# Sequence changes in a nanobody designed against ThiS

The target was ThiS, a small sulfur carrier protein of bacterial thiamine biosynthesis.

Target sequence: MRLMVNGEEKTLQDVRTVADLLAQFDLPPQRVAVELNQNLVRRANFEQQALSEGDQLEIVTFVGGG

The binding site spanned several strands, nearby loop and helix residues, and the glycine-rich C-terminal tail. The binder was a 124-residue nanobody.

Starting sequence: QVQLQESGGGLVQAGGSLRLSCTTSGFTSSKKEISWFRQAPGEEREFVGAIITMIDYTDYADSVKGRFTISRDNAKNTFYLQMNSLKTEDTAVYYCAKLKFGVTNPNDPSSYYWGQGTQVTVSS

Computed backbone of the complex, before any changes:
Amino acid sequence: MRLMVNGEEKTLQDVRTVADLLAQFDLPPQRVAVELNQNLVRRANFEQQALSEGDQLEIVTFVGGG
Amino acid sequence: QVQLQESGGGLVQAGGSLRLSCTTSGFTSSKKEISWFRQAPGEEREFVGAIITMIDYTDYADSVKGRFTISRDNAKNTFYLQMNSLKTEDTAVYYCAKLKFGVTNPNDPSSYYWGQGTQVTVSS
Repeated sequence: MRLMVNGEEKTLQDVRTVADLLAQFDLPPQRVAVELNQNLVRRANFEQQALSEGDQLEIVTFVGGG
Repeated sequence: QVQLQESGGGLVQAGGSLRLSCTTSGFTSSKKEISWFRQAPGEEREFVGAIITMIDYTDYADSVKGRFTISRDNAKNTFYLQMNSLKTEDTAVYYCAKLKFGVTNPNDPSSYYWGQGTQVTVSS
């Protein structure tokens, strides 16, 4: 599956949902914010939000002590 | 390629105010978040604060809470650090930084793209 992530094309295997994508990059869900095609994906929906070929994601990792 | 440039540093008396700017260019993600760090001579770089604009999130180190504010302009290519009630302890080189994608350790300096830094000197 080819996705645009933070403006770069990524070719990924075995990715079905936002949660799958985060796991492949070892990104803890509690430390990221995600937009899918310019729409915010709430953390509660990461496991249910399906991805499609050519989807555009903006993923931002929280910095600092939280 | 991601590029960051700080500006607005200078000499200011304690109790005064100063506004730093961070101009970003490169990938589209550069418009969604920035982090500010500072480094005094002989010290490690210290987290100052961060903003994530897509979720209206800000975070600040305890040492600057209530005195410093991070914001972004409407053009989405410049971030600001407004510093109020400055203390001599705030004297440092200030950096804006952007975390590299796919990195999980925000405490590692190699995890960031860094600006060149701008000197802030607070005199008593």

All structures and binding outcomes described here were computed predictions, not measurements. Residues are numbered sequentially along each chain, without an antibody scheme.

At the start, CDR1 met target Asn6 and Glu35, and CDR2 covered a patch around target Ala33, Val60 and Phe62. CDR3 contacts included target Val5, Phe25 and Thr61.

## 1. Leu99Gln

The Leu99Gln variant was predicted to bind more tightly than the starting design and became the running best. In CDR3, leucine had only packed against target Thr61. Glutamine kept that contact and added a hydrogen bond to the Thr61 backbone, which a leucine side chain cannot make. Binder Val103 also gained packing and a backbone hydrogen bond with Thr61, suggesting a better-seated loop.

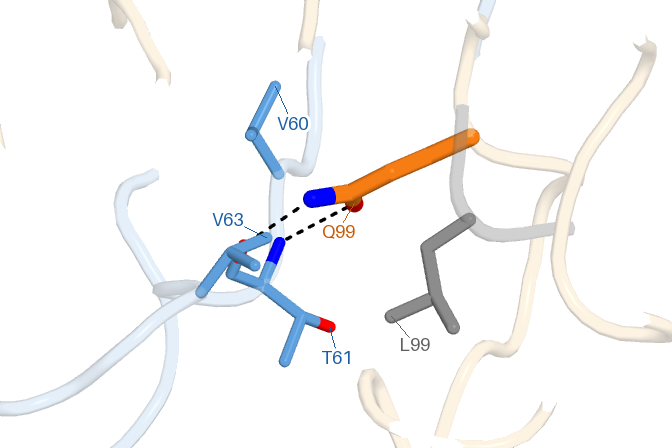
Leu99Gln beside target Val60, Thr61 and Val63, with the old side chain gray, the new one orange and target residues blue. Only one of the repeated predictions is pictured each time, with dashes for its possible hydrogen bonds; the text goes by what most predictions agree on, which may be fewer bonds.

## 2. Met54Val

According to the prediction, Met54Val bound worse than the running best and was dropped. The CDR2 methionine had lain across target Ala33, Val34, Glu35, Glu58 and Val60. Valine may have been too short to cover this patch, but the variant could not be placed reliably.

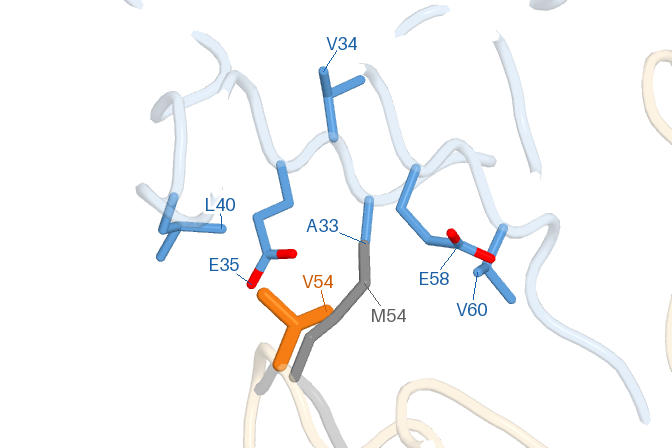
Met54Val near target Ala33, Val34, Glu35 and Val60.

## 3. Asp59Asn and Thr104Ser

Asp59Asn with Thr104Ser tended to leave predicted binding alone, and neither was kept. In CDR2, Asp59 had grazed target Val63 and Gly64, whereas asparagine hydrogen-bonded to both backbones. CDR3 position 104 stayed at the fringe, near target Asp26. The contacts did not explain why the added bonds brought no gain.

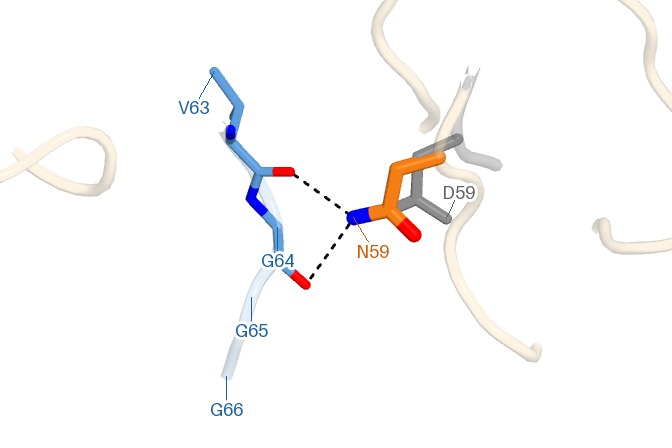
Asp59Asn beside target Val63 through Gly66.

## 4. Gln99Leu and Asn105Asp

When Gln99Leu and Asn105Asp were introduced, modelled binding declined, and both were discarded. Leucine touched target Thr61 and Val63, but the hydrogen bonds from binder positions 99 and 103 to Thr61 disappeared. Binder position 105 had no stable contact in either form. This mirrored step 1 and pointed to the loss of glutamine as the likely cause.

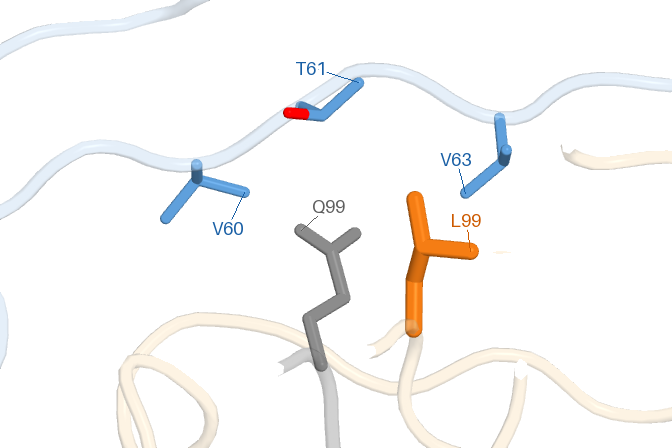
Gln99Leu beside target Val60, Thr61 and Val63.

## 5. Met54Leu and Val103Ala

The variant with Met54Leu and Val103Ala was predicted to bind more loosely than the running best and was set aside. Leucine retained most of methionine's contacts but missed target Val34. In CDR3, the smaller alanine lost Val103's packing and backbone hydrogen bond with target Thr61. Either loss could have outweighed a new hydrogen bond from binder Tyr113 to target Glu8.

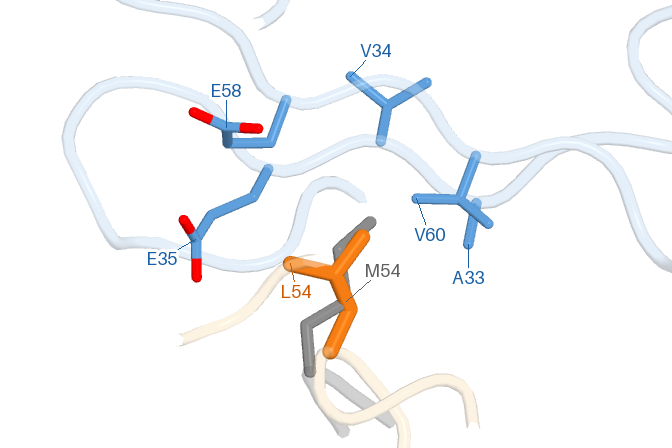
Met54Leu with target Ala33, Val34, Glu35, Glu58 and Val60.

## 6. Ile55Val and Pro106Tyr

According to the prediction, Ile55Val with Pro106Tyr bound better, giving a new running best. In CDR2, valine preserved isoleucine's hydrophobic contacts with target Ala33, Leu40 and Phe62. In CDR3, proline had touched target Val63, and the larger tyrosine also reached Gly64. Binder Tyr57 gained a hydrogen bond to the Val63 backbone. A firmer hold on the tail was a plausible explanation, although neither change was tested alone.

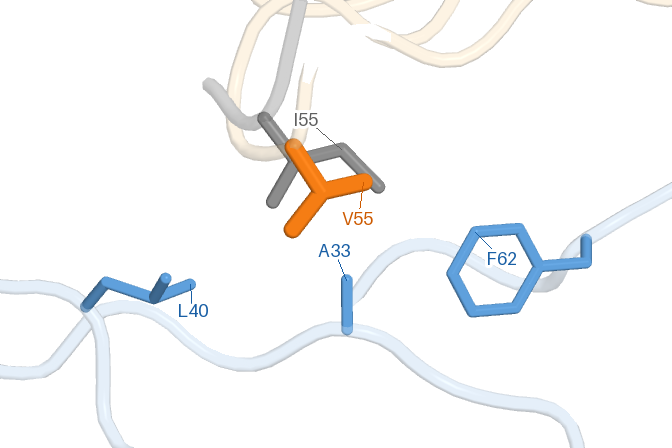
Ile55Val beside target Ala33, Leu40 and Phe62.

## 7. Met54Ile and Tyr57Met

Met54Ile with Tyr57Met, both in CDR2, tended to worsen predicted binding and was not retained. Isoleucine kept target Ala33, Val34 and Glu35 but lost Val60. Met57 still rested on target Phe62 but, lacking tyrosine's hydroxyl, made no hydrogen bond to Val63. The two effects could not be separated.

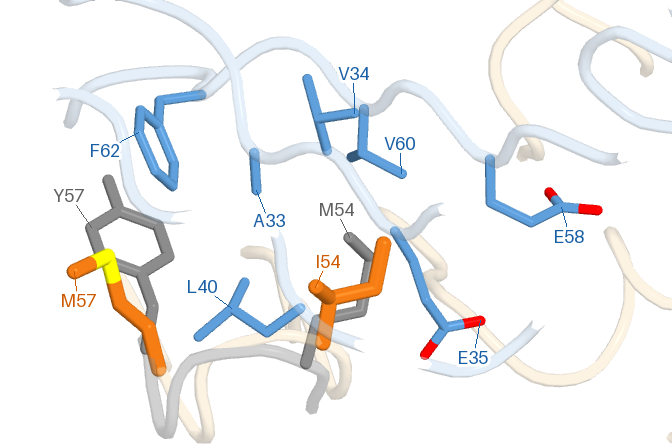
Met54Ile and Tyr57Met near target Ala33, Glu35, Val60 and Phe62.

## 8. Tyr113Lys

When Tyr113Lys was introduced, computed binding held steady, and the running best was unchanged. This CDR3 tyrosine had only brushed target Glu8. Lysine formed no lasting contact despite its complementary charge, consistent with a peripheral position.

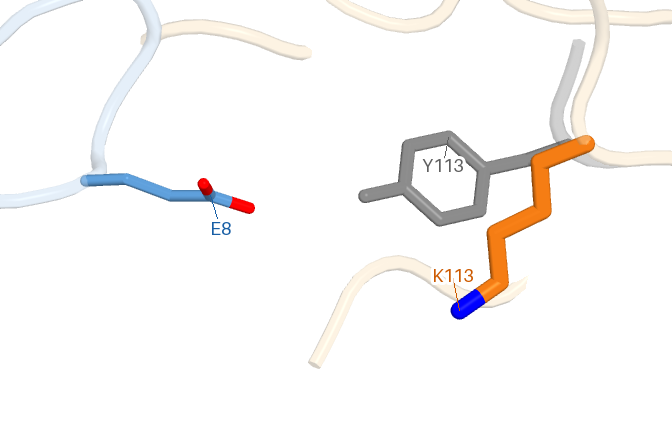
Tyr113Lys near target Glu8.

## 9. Phe101Tyr

Phe101Tyr was expected to bind more loosely than the running best and was dropped. The CDR3 phenylalanine had sat among target Val5, Asn6, Lys10, Phe25, Leu27 and Ile59. Tyrosine kept only Val5, Lys10 and Phe25, suggesting that its polar hydroxyl fitted this largely hydrophobic pocket poorly.

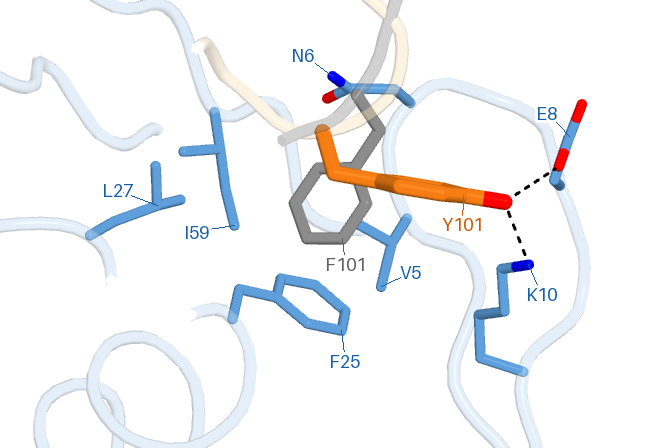
Phe101Tyr among target Val5, Lys10, Phe25, Leu27 and Ile59.

## 10. Lys32Asn and Ile52Phe

According to the prediction, Lys32Asn with Ile52Phe bound worse, and neither was kept. In CDR1, the short, neutral asparagine gave up lysine's salt bridge to target Glu35. In CDR2, phenylalanine retained target Phe62 but lost Val60. Its bulk may also have disturbed its neighbours, since binder Val55 left target Ala33 and binder Tyr57 lost its bond to the tail.

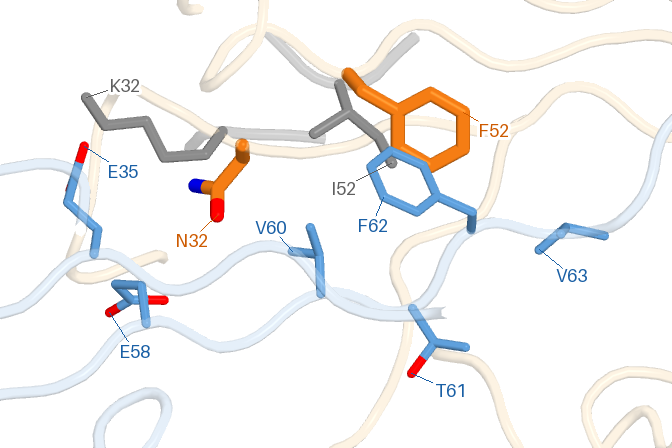
Ile52Phe and Lys32Asn with target Glu35, Glu58, Val60 and Phe62.

## 11. Ser35Tyr, Phe101Tyr and Tyr106Ser

Together, Ser35Tyr, Phe101Tyr and Tyr106Ser greatly worsened predicted binding and were discarded. They enlarged a CDR1 residue that had skimmed target Val63, repeated the pocket change of step 9, and removed a ring from target Val63 and Gly64. No reliable complex emerged to show how much each contributed.

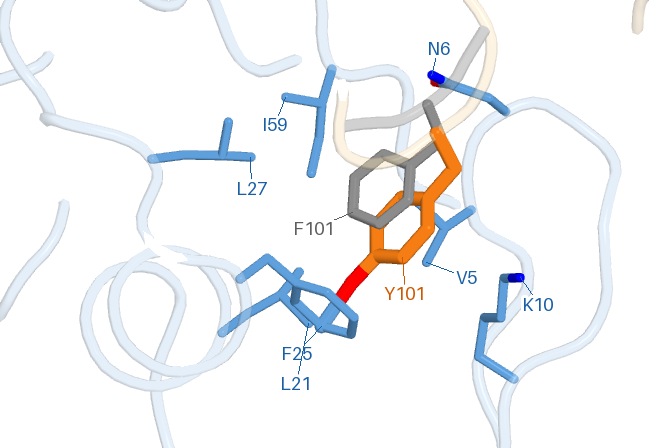
Phe101Tyr near target Val5, Leu21, Phe25, Leu27 and Ile59.

## 12. Phe101Glu

When Phe101Glu was introduced, modelled binding declined sharply, so phenylalanine stayed. The variant's placement was too uncertain to assign contacts. Putting a charged carboxylate where the ring had met target Val5, Phe25, Leu27 and Ile59 probably sacrificed packing and made burial costly.

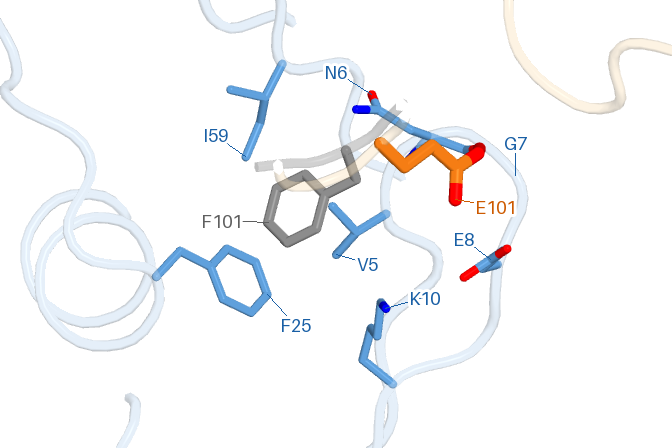
Phe101Glu near target Val5, Lys10, Phe25 and Ile59.

## 13. Ser35Phe and Phe101Trp

The variant with Ser35Phe and Phe101Trp was predicted to bind more loosely and was set aside. Phe35 reached target Val60 and Val63, where serine had made little contact, but binder Met54 lost Val60. Tryptophan, like tyrosine before it, lost target Asn6, Leu27 and Ile59. The larger ring may have fitted the pocket less well, though either change could have contributed.

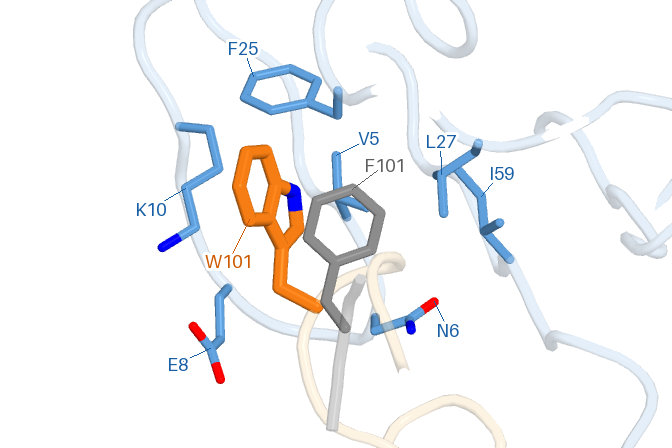
Phe101Trp among target Val5, Lys10, Phe25, Leu27 and Ile59.

## 14. Ile34Met and Met54Phe

According to the prediction, Ile34Met with Met54Phe bound better, and both were carried forward. Phenylalanine kept methionine's contacts with target Ala33, Val34, Glu35 and Val60 and added Leu40 and Glu58. Broader coverage by the ring plausibly helped. CDR1 position 34 had no stable target contact before or after, although an indirect effect remained possible.

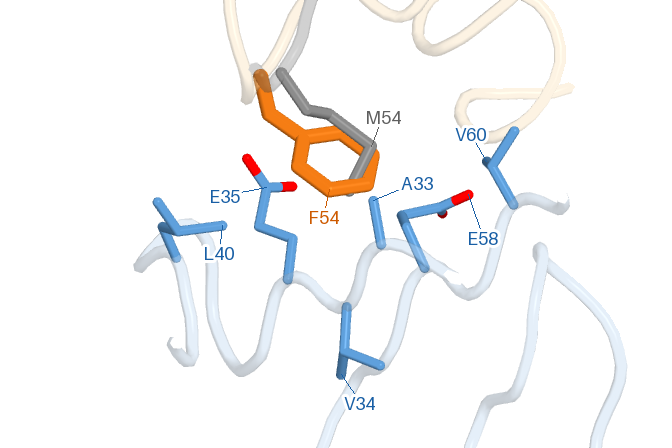
Met54Phe with target Ala33, Val34, Glu35, Leu40, Glu58 and Val60.

## 15. Ser29Tyr, Phe54Ile and Gly102Ala

Combining Ser29Tyr, Phe54Ile and Gly102Ala made predicted binding far worse, and the variant was dropped. In CDR1, Ser29 had packed against target Asn6 and hydrogen-bonded to its backbone, whereas tyrosine merely grazed Gly7. Ile54 retained only target Ala33 and Glu35. In CDR3, Ala102 gained contact with target Phe25, but replacing glycine may have restricted the loop. No single cause was isolated.

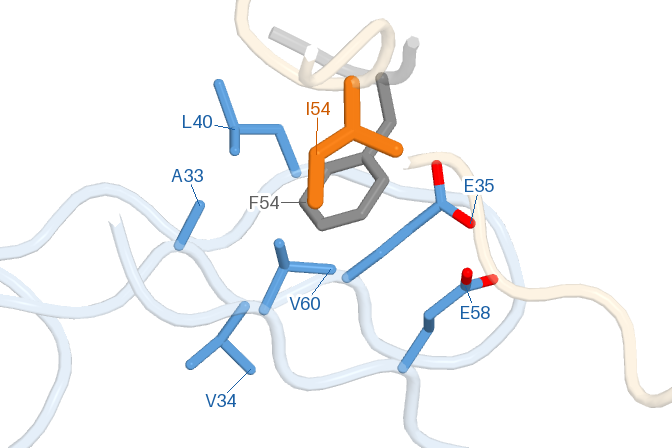
Phe54Ile near target Ala33, Glu35, Leu40 and Val60.

## 16. Thr28Gly, Ser29Tyr and Phe54Ile

When Thr28Gly, Ser29Tyr and Phe54Ile were introduced, modelled binding improved, and all three entered the running best. Thr28 had made no stable contact, but Gly28 and Tyr29 now formed backbone-to-backbone hydrogen bonds with target Gly7 and Asn6, respectively. Binder Ser30 also settled against Asn6, and Ile54 kept all of phenylalanine's partners except target Leu40.

Two of these changes also appeared in step 15, so their effect seemed to depend on context. Glycine's flexibility may have let CDR1 align with the target backbone, and retaining binder Gly102 may also have mattered.

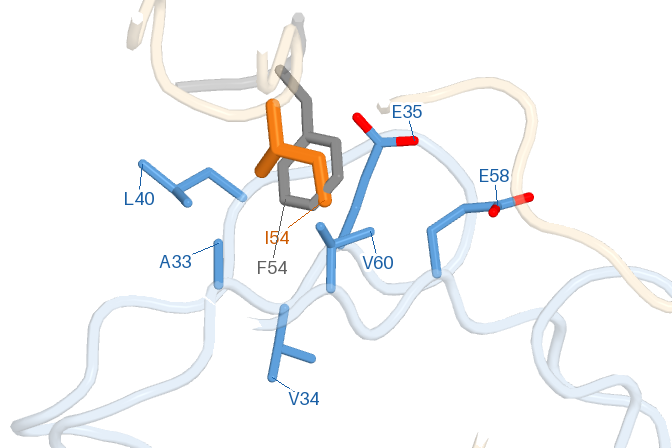
Phe54Ile beside target Ala33, Val34, Glu35, Glu58 and Val60.

## 17. Ser30Arg

Ser30Arg was predicted to bind far more loosely and was discarded. Serine had packed against target Asn6 and hydrogen-bonded to Glu58. Arginine held neither, despite its opposite charge to glutamate. The bonds from binder Tyr29 to target Asn6 and from binder Asp59 to target Gly65 also vanished, suggesting that the long side chain shifted the binder.

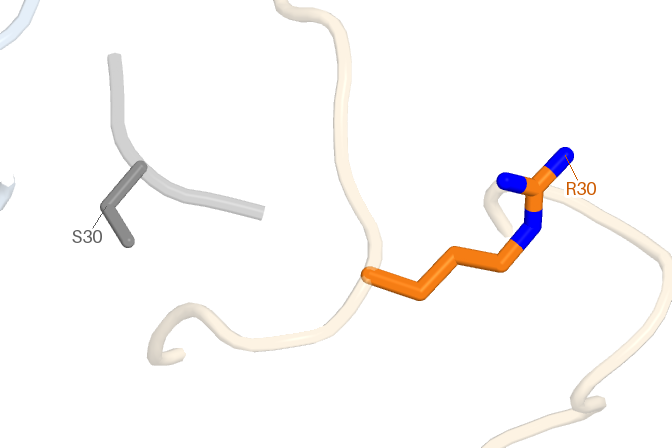
Ser30Arg, with the old binder laid onto the new pose and no target residue close enough to draw.

## 18. Tyr29Asn

According to the prediction, Tyr29Asn bound far worse than the running best and was not kept. The backbone hydrogen bond with target Asn6 gave way to a glancing contact. Asparagine has the same backbone groups, so an altered CDR1 conformation was plausible, but the contacts did not explain the size of the decline.

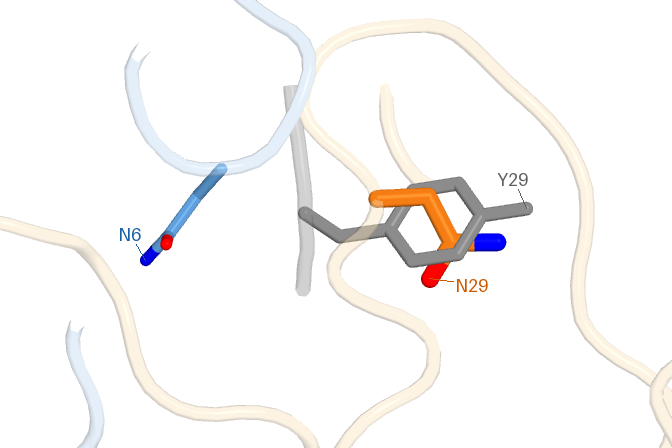
Tyr29Asn near target Asn6.

## The final design

The best design came from step 16. It carried Thr28Gly, Ser29Tyr, Ile34Met, Met54Ile, Ile55Val, Leu99Gln and Pro106Tyr, and was predicted to bind far better than the start, with a confidently modelled interface.

Final sequence: QVQLQESGGGLVQAGGSLRLSCTTSGFGYSKKEMSWFRQAPGEEREFVGAIITIVDYTDYADSVKGRFTISRDNAKNTFYLQMNSLKTEDTAVYYCAKQKFGVTNYNDPSSYYWGQGTQVTVSS

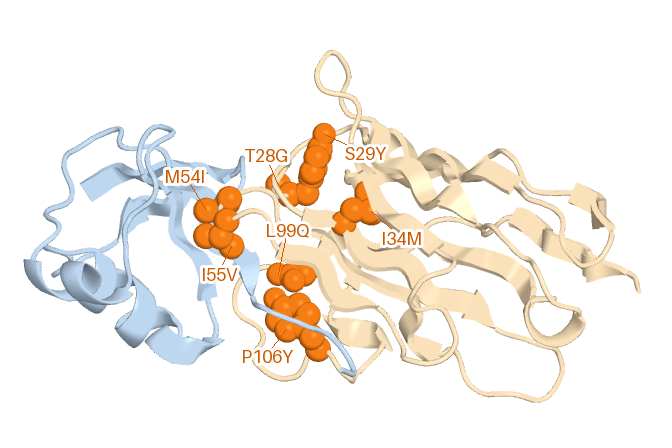
The final complex, with the target pale blue, the binder pale orange and side chains that differ from the start as orange spheres.

## What the predictions favor against ThiS

In CDR3, the predictions favor phenylalanine at 101 for the pocket lined by target Val5, Phe25, Leu27 and Ile59, and glutamine at 99 for the target Thr61 backbone. In CDR2, they favor aliphatic residues at 52 and 55 and a sizeable hydrophobic residue at 54, such as phenylalanine or, in a suitable context, isoleucine. Binder Tyr57, Asp59 and Tyr106 supply hydrogen bonds and packing along the target's tail. In CDR1, the favored arrangement pairs the Gly28 and Tyr29 backbones with the target, with the small Ser30 facing target Glu58 and Lys32 facing target Glu35.

The predictions argue against tyrosine or glutamate at binder position 101, valine at 54, leucine at 99, arginine at 30 and asparagine at 29. Tryptophan at 101 and aromatic residues at 35 or 52 also look unfavorable, though these were tested only alongside other changes.